Side-chain replacements in a nanobody against a Rhodothermus cytochrome c domain

The target was a cytochrome c domain-containing protein from Rhodothermus.

Target sequence, possibly one domain of the full protein: MLLLSLTLAACGGGSSSSTPQPSGSAAQTESGTAAQDPEALAAEIGPVKQVSLGEQIDAALAQQGEQLFNTYCTACHRLDERFIGPALRDVTKRRGPVYIMNVMLNPNGMIQRHPVMKQLVQEYGTMMTDMALSEEQARAILEYLRQVAENQ

Starting nanobody, numbered sequentially along the chain rather than by an antibody scheme: DVQLVESGGGSVQAGGSLRLSCAASGKTSSIRTMGWFRQAPGKEREGVAAGYTKAGSTYYADSVKGRFTVSLDNAENTVYLQMNSLKPEDTALYYCAAYVSGYYPRIRPKDYDYWGQGTQVTVSS

The predicted pose of the binder on its target:
Amino acid sequence: MLLLSLTLAACGGGSSSSTPQPSGSAAQTESGTAAQDPEALAAEIGPVKQVSLGEQIDAALAQQGEQLFNTYCTACHRLDERFIGPALRDVTKRRGPVYIMNVMLNPNGMIQRHPVMKQLVQEYGTMMTDMALSEEQARAILEYLRQVAENQ
Amino acid sequence: DVQLVESGGGSVQAGGSLRLSCAASGKTSSIRTMGWFRQAPGKEREGVAAGYTKAGSTYYADSVKGRFTVSLDNAENTVYLQMNSLKPEDTALYYCAAYVSGYYPRIRPKDYDYWGQGTQVTVSS
């Protein structure tokens, strides 16, 4: 009766109270072009500013990412179908690497400030919670997601 | 509607360094990736390095990783290729290229919409 606290992967935790409209009166950051590009805006919001990618999938890193995906992500996500959140097999075809990293590492900032993430929260009616992933863990999950997008 | 002009090529001894520049003009706000390619005589054109122009994400071919660095100056719409520890096998015609779609810098020639004229790099032993 005492092991229920083991899984910290929470899904659908927050209510989306009246989120400010995306009316674009930026807080006077001089990065106006950043607000138009989804990757540049993600870099302004979250801790990851860039991702260095290799020509081929790093299979060892992707294997680590699979284990982490199964631990942290499958509470809300499936690869091939909508569950609580969107299907993730093709996410790297729809979203850039900085966006994906910062959704995992700063979901609250992305929900509040990124138009793509705000639209997803409205569409799915659920917020993604902060799972306290390290940057290394998020990078491994990204490599796994890159790998599954390339598998047939 | 996008023009790319390379510069900085030349001749250098093995172990030396060169810095290539590629200035973009025209409808440059549409560019998402700028990359470098090379073609040696008798060989196919191969990708070298690329950078995402709206953020700092990069991509390198394994053969140049650790020796070459791609960087971007968005204010000048210019991409650079810093080439260190040059080897005779780096001798090639180097091309700048750009494309306007996607969020992942890639080095496949078929993804690129615009191409420069090329600048020659010669590394002598």
């Amino acid at each position: 009766m005492l092991l229920l606290s083991l899984t910290l992967a929470a899904c659908g935790g927050g209510s989306s109270s009246s989120t400010p409209q995306p009316s674009g009166s930026a807080a006077q950051t001089e990065s106006g072009t950043a607000a138009q590009d989804p990757e540049a805006l993600a870099a302004e919001i979250g801790p990851v500013k860039q991702v260095s990618l290799g020509e081929q999938i790093d299979a060892a890193l992707a294997q680590q990412g699979e284990q982490l995906f199964n631990t942290y992500c499958t509470a809300c996500h499936r690869l091939d179908e909508r569950f609580i959140g969107p299907a993730l097999r093709d996410v790297t075809k729809r979203r850039g690497p900085v966006y994906i990293m910062n959704v995992m590492l700063n979901p609250n900032g992305m929900i509040q400030r990124h138009p793509v993430m705000k639209q997803l929260v409205q569409e799915y009616g659920t917020m993604m919670t902060d799972m306290a992933l390290s940057e290394e863990q998020a990078r491994a999950i990204l490599e796994y997601l890159r790998q599954v997008a390339e598998n047939q | 509607d996008v023009q790319l002009v390379e510069s900085g090529g030349g001749s250098v001894q093995a172990g030396g360094s060169l810095r290539l520049s590629c200035a973009a003009s025209g409808k440059t706000s549409s560019i998402r990736t700028m990359g470098w390619f090379r073609q040696a005589p008798g060989k196919e054109r191969e990708g070298v390095a690329a950078g995402y122009t709206k953020a700092g994400s990069t991509y390198y071919a394994d053969s140049v990783k650790g020796r070459f660095t791609v960087s971007l100056d968005n204010a000048e719409n210019t991409v650079y290729l810093q080439m260190n520890s040059l080897k005779p096998e780096d001798t090639a015609l180097y091309y700048c290229a750009a494309y306007v779609s996607g969020y992942y810098p890639r080095i496949r020639p078929k993804d690129y919409d615009y191409w420069g004229q090329g600048t020659q790099v010669t590394v002598s032993s």

All structures and binding changes here were predicted by computer, and none was measured at the bench.

Trial 1. From what the model said, Y59W in the nanobody's CDR2 likely diminished binding. The original Tyr59 lay against the target's Leu53, Gly54 and Glu55 and hydrogen-bonded to the Glu55 backbone. With tryptophan, the model could not place the binder reliably, so there were no new contacts to compare. The larger double ring may have been too much for this stretch of target chain. The starting design remained the reference, meaning the best design so far.

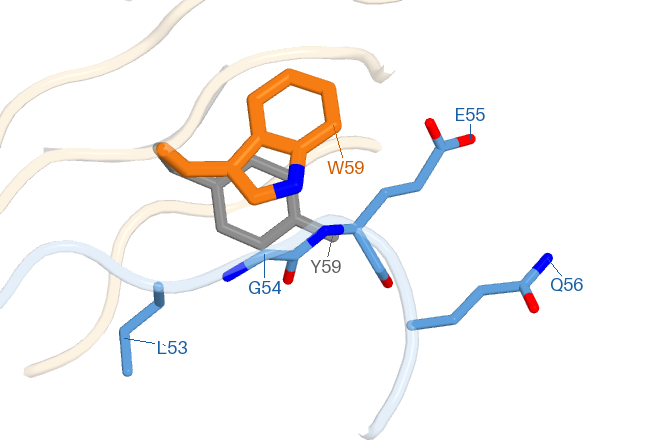
Y59W beside target Leu53, Gly54, Glu55 and Gln56, with the old side chain in gray, the new one in orange and the target's residues in blue. Dashes in these pictures mark polar contacts in a single prediction; the discussion ignores those that don't recur across predictions.

Trial 2. Predicted affinity after S57V, also in CDR2, improved greatly. Ser57 had hydrogen-bonded to the backbone of target Val51, whereas Val57 rested on target Leu53 and Pro97. The binder's neighboring Gly56 gained a backbone-to-backbone hydrogen bond with Val51, while its Tyr103 lost contact with target Pro38. A small hydrophobic side chain probably suited the nonpolar leucine and proline better than a hydroxyl did, and Val51 still had a hydrogen-bonding partner. S57V was carried forward in the new reference.

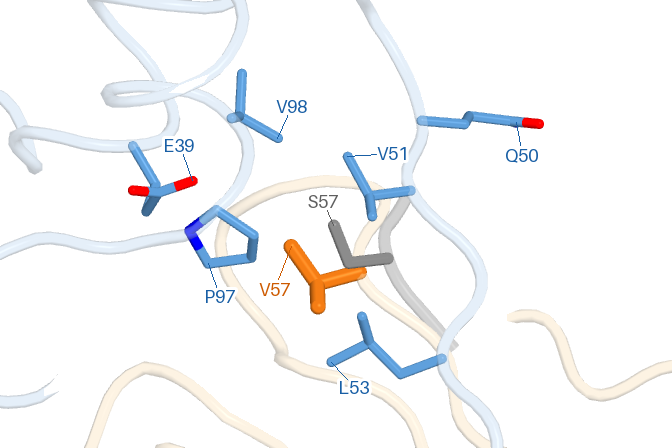
S57V with target Glu39, Gln50, Val51, Leu53, Pro97 and Val98.

Trial 3. Swapping in Y52M in CDR2 gave what was predicted to be a much weaker binder. Tyr52 had hydrogen-bonded to target Asp37 and packed against both Asp37 and Glu39. The methionine variant yielded no trustworthy binding arrangement. Methionine is flexible and has neither a flat ring nor a hydroxyl to donate a hydrogen bond, which plausibly made it a poor partner for these acidic residues. The reference kept Tyr52.

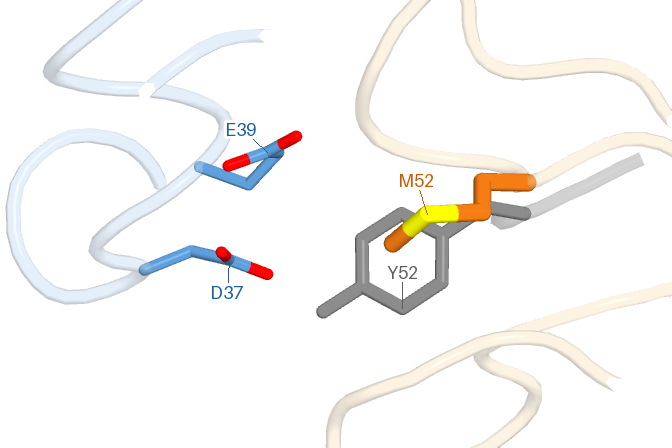
Y52M next to target Asp37 and Glu39.

Trial 4. According to the model, V57L likely diminished binding by a wide margin. Val57 had sat on target Leu53 and Pro97, but with leucine the position of the binder became uncertain. Both side chains are hydrophobic, so shape was the likelier issue. Valine is compact and branches right next to the backbone, while leucine reaches one carbon farther and may not have fitted the same space. Val57 stayed.

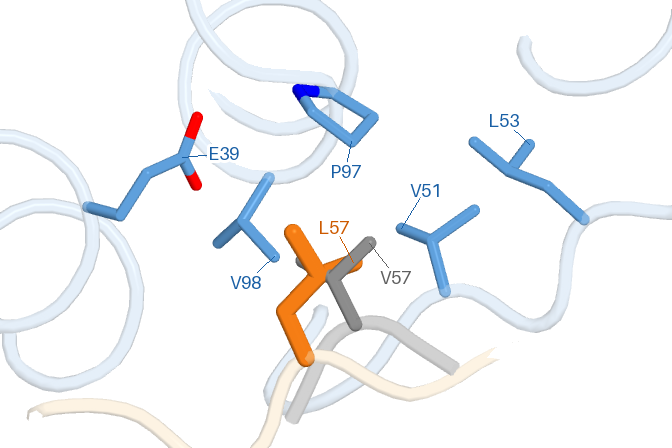
V57L among target Glu39, Val51, Leu53, Pro97 and Val98.

Trial 5. Computed affinity after G56A in CDR2 was sharply reduced. Gly56 had contributed a backbone hydrogen bond to target Val51. Ala56 kept that bond and added a contact with target Gln50, so the contacts did not explain the drop. An extra contact was evidently no guarantee of a better prediction, and the reference kept its glycine.

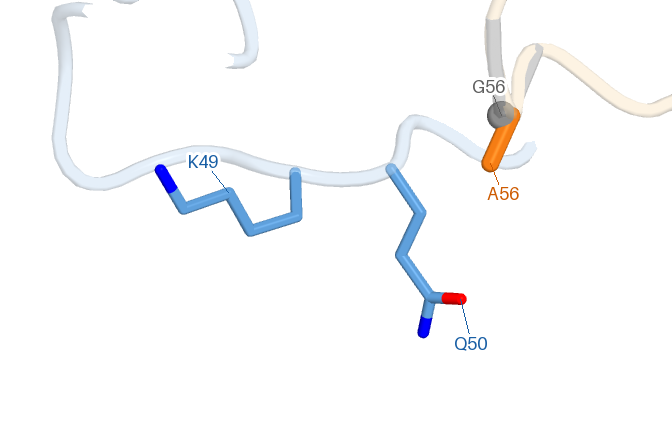
G56A near target Lys49 and Gln50.

Trial 6. With Y104T in CDR3, the nanobody ended up a far weaker binder in the prediction. Tyr104 had packed against target Leu53, Thr92, Gly96 and Pro97 and hydrogen-bonded to the backbone of Arg95. No dependable complex emerged with threonine. It also carries a hydroxyl, but on a much shorter side chain, which presumably could neither span that patch nor reach the same backbone partner. Tyr104 was retained.

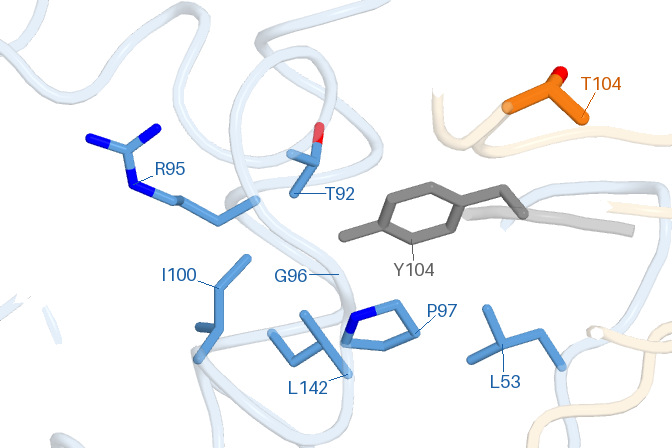
Y104T with target Leu53, Thr92, Arg95, Gly96, Pro97, Ile100 and Leu142.

Trial 7. The model suggested that Y103G in CDR3 likely had little effect on binding. Tyr103 had leaned on target Glu39, Arg95 and Gly96, while Gly103 made no lasting contact and the binder shifted on the target. In the new position, the binder's Val57 touched Glu39, its Thr58 hydrogen-bonded to Ser52, and its framework Tyr60 made a backbone hydrogen bond with Glu55. Meanwhile, its Tyr59 came off Gly54 and Glu55, and its Tyr104 came off Leu53. These gains and losses may have roughly canceled. With no clear advantage from the replacement, the reference stayed as it was.

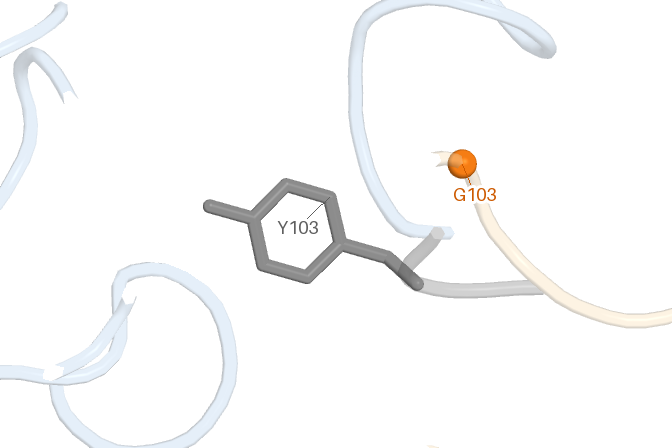
Y103G with the old binder laid onto the new pose, where no target residue is close enough to be drawn.

Trial 8. Modelled affinity after Y59L improved. Leu59 covered the same target residues as Tyr59, namely Leu53, Gly54 and Glu55, but without the hydrogen bond to the Glu55 backbone. That bond was apparently dispensable. Taken with the tryptophan result, this suggested that a moderately sized aliphatic side chain settled against this segment more easily than an aromatic ring. Y59L joined S57V in the reference.

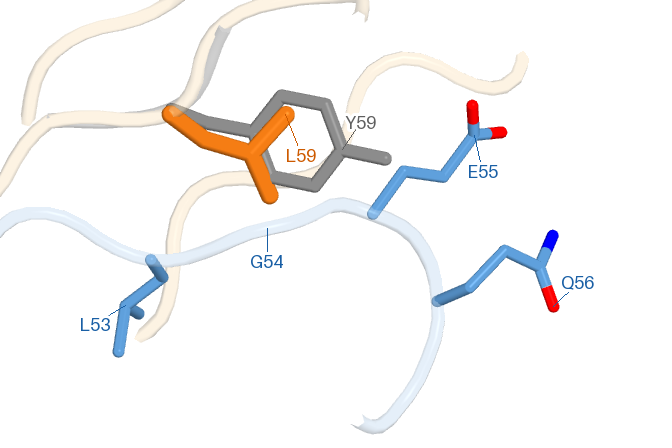
Y59L alongside target Leu53, Gly54, Glu55 and Gln56.

Trial 9. Putting A55G into CDR2 produced a much weaker binder in the model. The methyl group of Ala55 had rested against target Glu39, and Gly55 had no persistent contact with the target. Losing that small piece of packing may have mattered, and glycine could also have loosened a loop that carried much of the interface. The trial did not separate those explanations. Ala55 was kept.

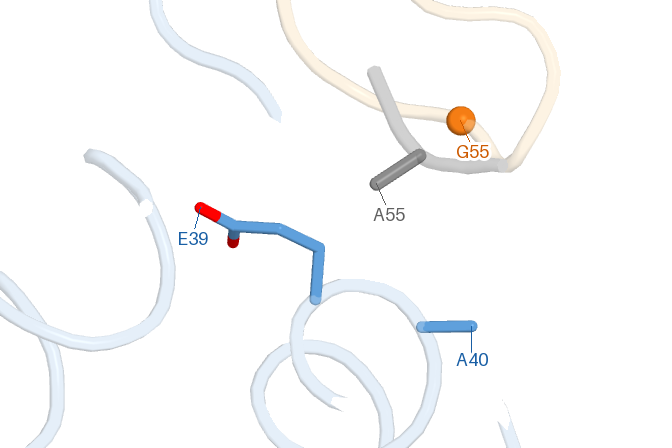
A55G beside target Glu39 and Ala40.

Trial 10. Going by the model, Y104G likely diminished binding severely. In this reference, Tyr104 touched target Leu53, Thr92, Arg95, Gly96 and Pro97 and hydrogen-bonded to the Arg95 backbone. Glycine held none of these contacts, and the binder's adjacent Tyr103 also lost its packing on Glu39 and Gly96. A new contact between binder Asp62 and target Gln56 did not make up for it. As with threonine, the result pointed to the large ring as an anchor, perhaps one that also steadied its neighbor. The reference was unchanged.

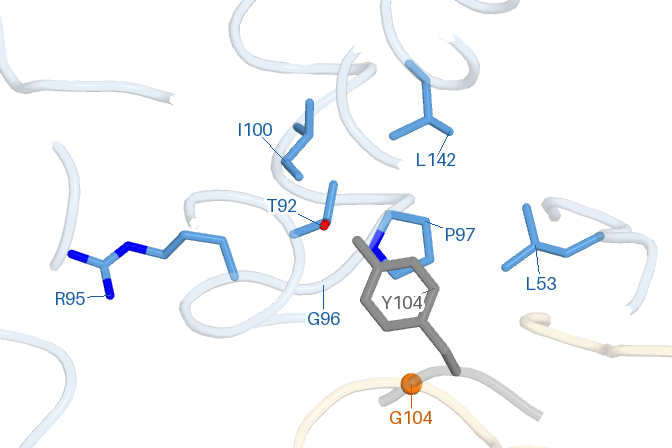
Y104G with target Leu53, Thr92, Arg95, Gly96, Pro97, Ile100 and Leu142.

Trial 11. Predicted affinity after G56S was essentially unchanged. Ser56 preserved the backbone hydrogen bond that Gly56 made with target Val51 and added a contact with Gln50, just as alanine had. Since serine was tolerated, a simple lack of room was a poor explanation for the alanine result. Its hydroxyl might have suited the polar surroundings better, but the contacts did not distinguish the two, and the reference had gained Leu59 in between. Gly56 remained.

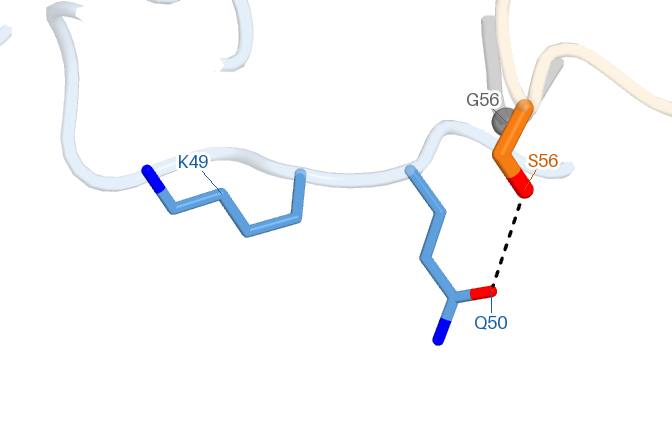
G56S near target Lys49 and Gln50.

Trial 12. Swapping in Y52H left the nanobody a far weaker binder by prediction. Where Tyr52 had packed on target Asp37 and Glu39 and hydrogen-bonded to Asp37, His52 only grazed them. The binder's Tyr103 lost its contact with Glu39 as well. Histidine is aromatic and can donate a hydrogen bond, but it is shorter than tyrosine and probably lacked the reach. The reference again kept Tyr52.

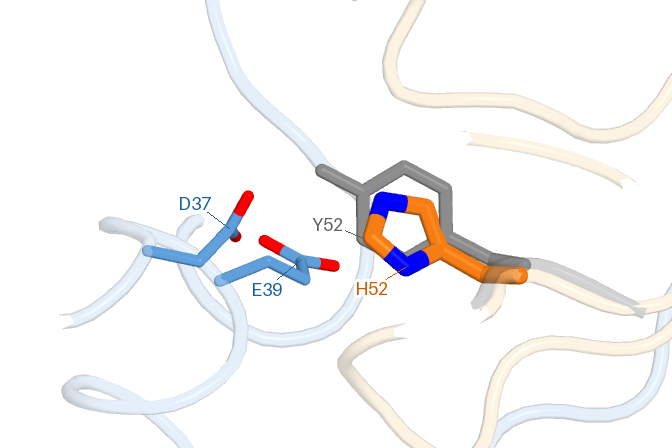
Y52H next to target Asp37 and Glu39.

Trial 13. From what the model said, V100G in CDR3 likely enhanced binding. Neither Val100 nor Gly100 made sustained contact with the target, so the contacts offered no explanation. One possibility was an indirect effect, with glycine letting CDR3 adopt a shape that presented the binder's Tyr103 and Tyr104 more favorably. V100G was carried forward along with S57V and Y59L.

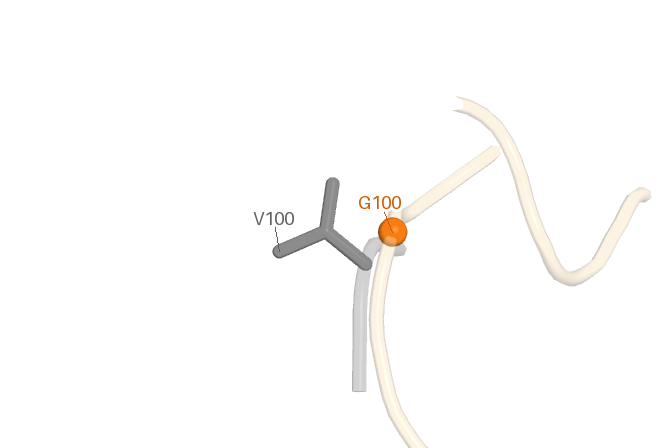
V100G, with no target residue close enough to be drawn.

Trial 14. Expected affinity after V57W was greatly reduced. In this reference Val57 packed on target Pro97, and Trp57 reached both Pro97 and Val51. Elsewhere, binder Arg32 formed a salt bridge with target Asp37, and binder Asp62 met target Gln56. However, the binder's Tyr104 lost its packing on Leu53 and Gly96 and its hydrogen bond to the Arg95 backbone, picking up target Lys93 instead. Because residues 57 and 104 both sat against Pro97, the bulky ring may have crowded the tyrosine out of place. That fitted the leucine result, and Val57 stayed.

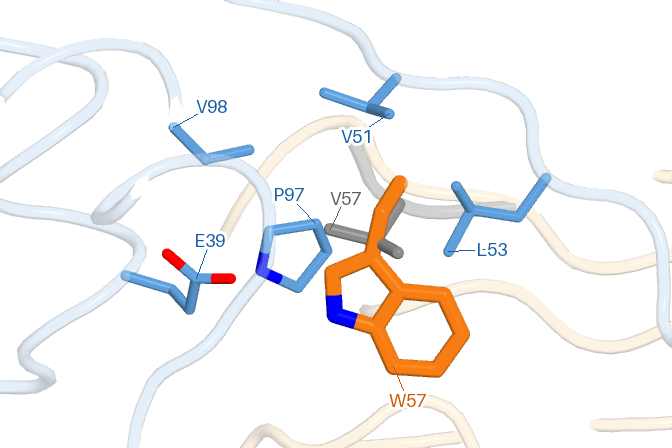
V57W among target Glu39, Val51, Leu53, Pro97 and Val98.

Trial 15. Introducing Y52H into the reference that now carried Gly100 gave a weaker predicted binder. Tyr52's hydrogen bond to target Asp37 and its packing on Asp37 and Glu39 gave way to a glancing contact between His52 and Asp37. The penalty was smaller than in trial 12, but it ran in the same direction, again suggesting that histidine was too short for this site. Tyr52 was retained.

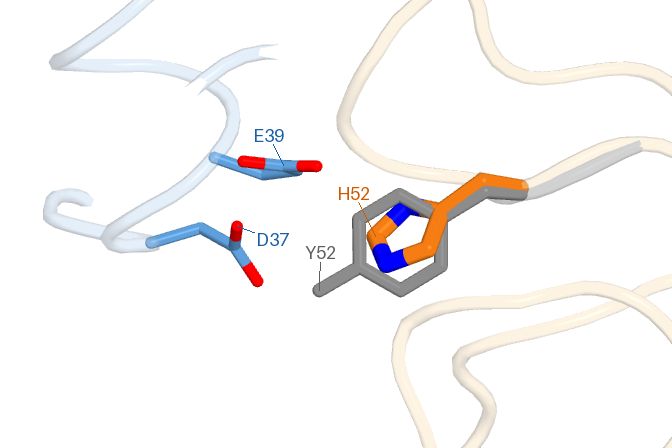
Y52H in the Gly100 background, with target Asp37 and Glu39.

Trial 16. The model indicated that L59V likely made little difference to binding. Leu59 had packed on target Leu53, Gly54 and Glu55, which the shorter Val59 only brushed. The binder's Tyr60 lost a backbone hydrogen bond with Leu53, but its Val57 gained packing on Leu53 and its Tyr104 reached target Arg146. Those small adjustments may have offset the looser fit at position 59. The reference kept leucine.

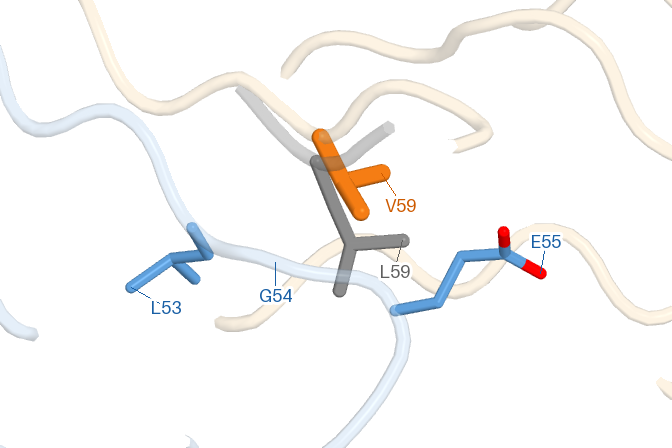
L59V alongside target Leu53, Gly54 and Glu55.

Trial 17. Computed affinity after L59Y, a return to the starting residue, was reduced. Tyr59 packed on the same target residues as Leu59, namely Leu53, Gly54 and Glu55, and this time made no hydrogen bond to the Glu55 backbone. The contacts alone did not account for the difference, but the result agreed with trial 8 and supported a preference for an aliphatic side chain here. Leu59 stayed.

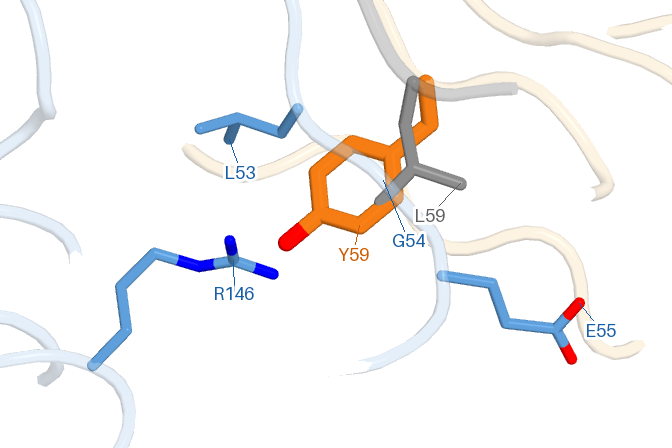
L59Y with target Leu53, Gly54, Glu55 and Arg146.

The best design overall was the reference from trial 13, carrying S57V, Y59L and V100G. It was predicted to bind far better than the starting nanobody, and its interface was modelled with confidence.

Final sequence: DVQLVESGGGSVQAGGSLRLSCAASGKTSSIRTMGWFRQAPGKEREGVAAGYTKAGVTLYADSVKGRFTVSLDNAENTVYLQMNSLKPEDTALYYCAAYGSGYYPRIRPKDYDYWGQGTQVTVSS

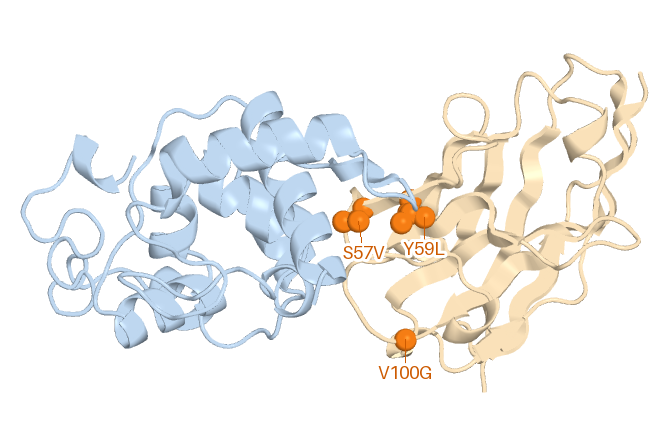
The whole final complex, with the target in pale blue, the binder in pale orange and the side chains that differ from the start as orange spheres.

Taken together, the predictions favored a binder that paired its backbone with the target segment from Val51 to Glu55, here through Gly56, Thr58 and Tyr60. Along that pairing, they favored a compact hydrophobic valine at binder position 57, against target Pro97, and a modest aliphatic side chain at 59, with leucine and valine about equal. Two binder tyrosines appeared to anchor the interface: Tyr52 at the target's acidic Asp37 and Glu39, and Tyr104 across target Leu53, Thr92, Gly96 and Pro97, with a hydrogen bond to the Arg95 backbone. The model also preferred alanine at binder position 55, glycine or serine at 56, and glycine at the non-contacting position 100, while Tyr103 could be removed at little predicted cost, though with a shift in pose. The choices it disfavored were serine or anything bulkier than valine at 57, aromatic rings at 59, glycine at 55, alanine at 56, and smaller substitutes for Tyr52 or Tyr104.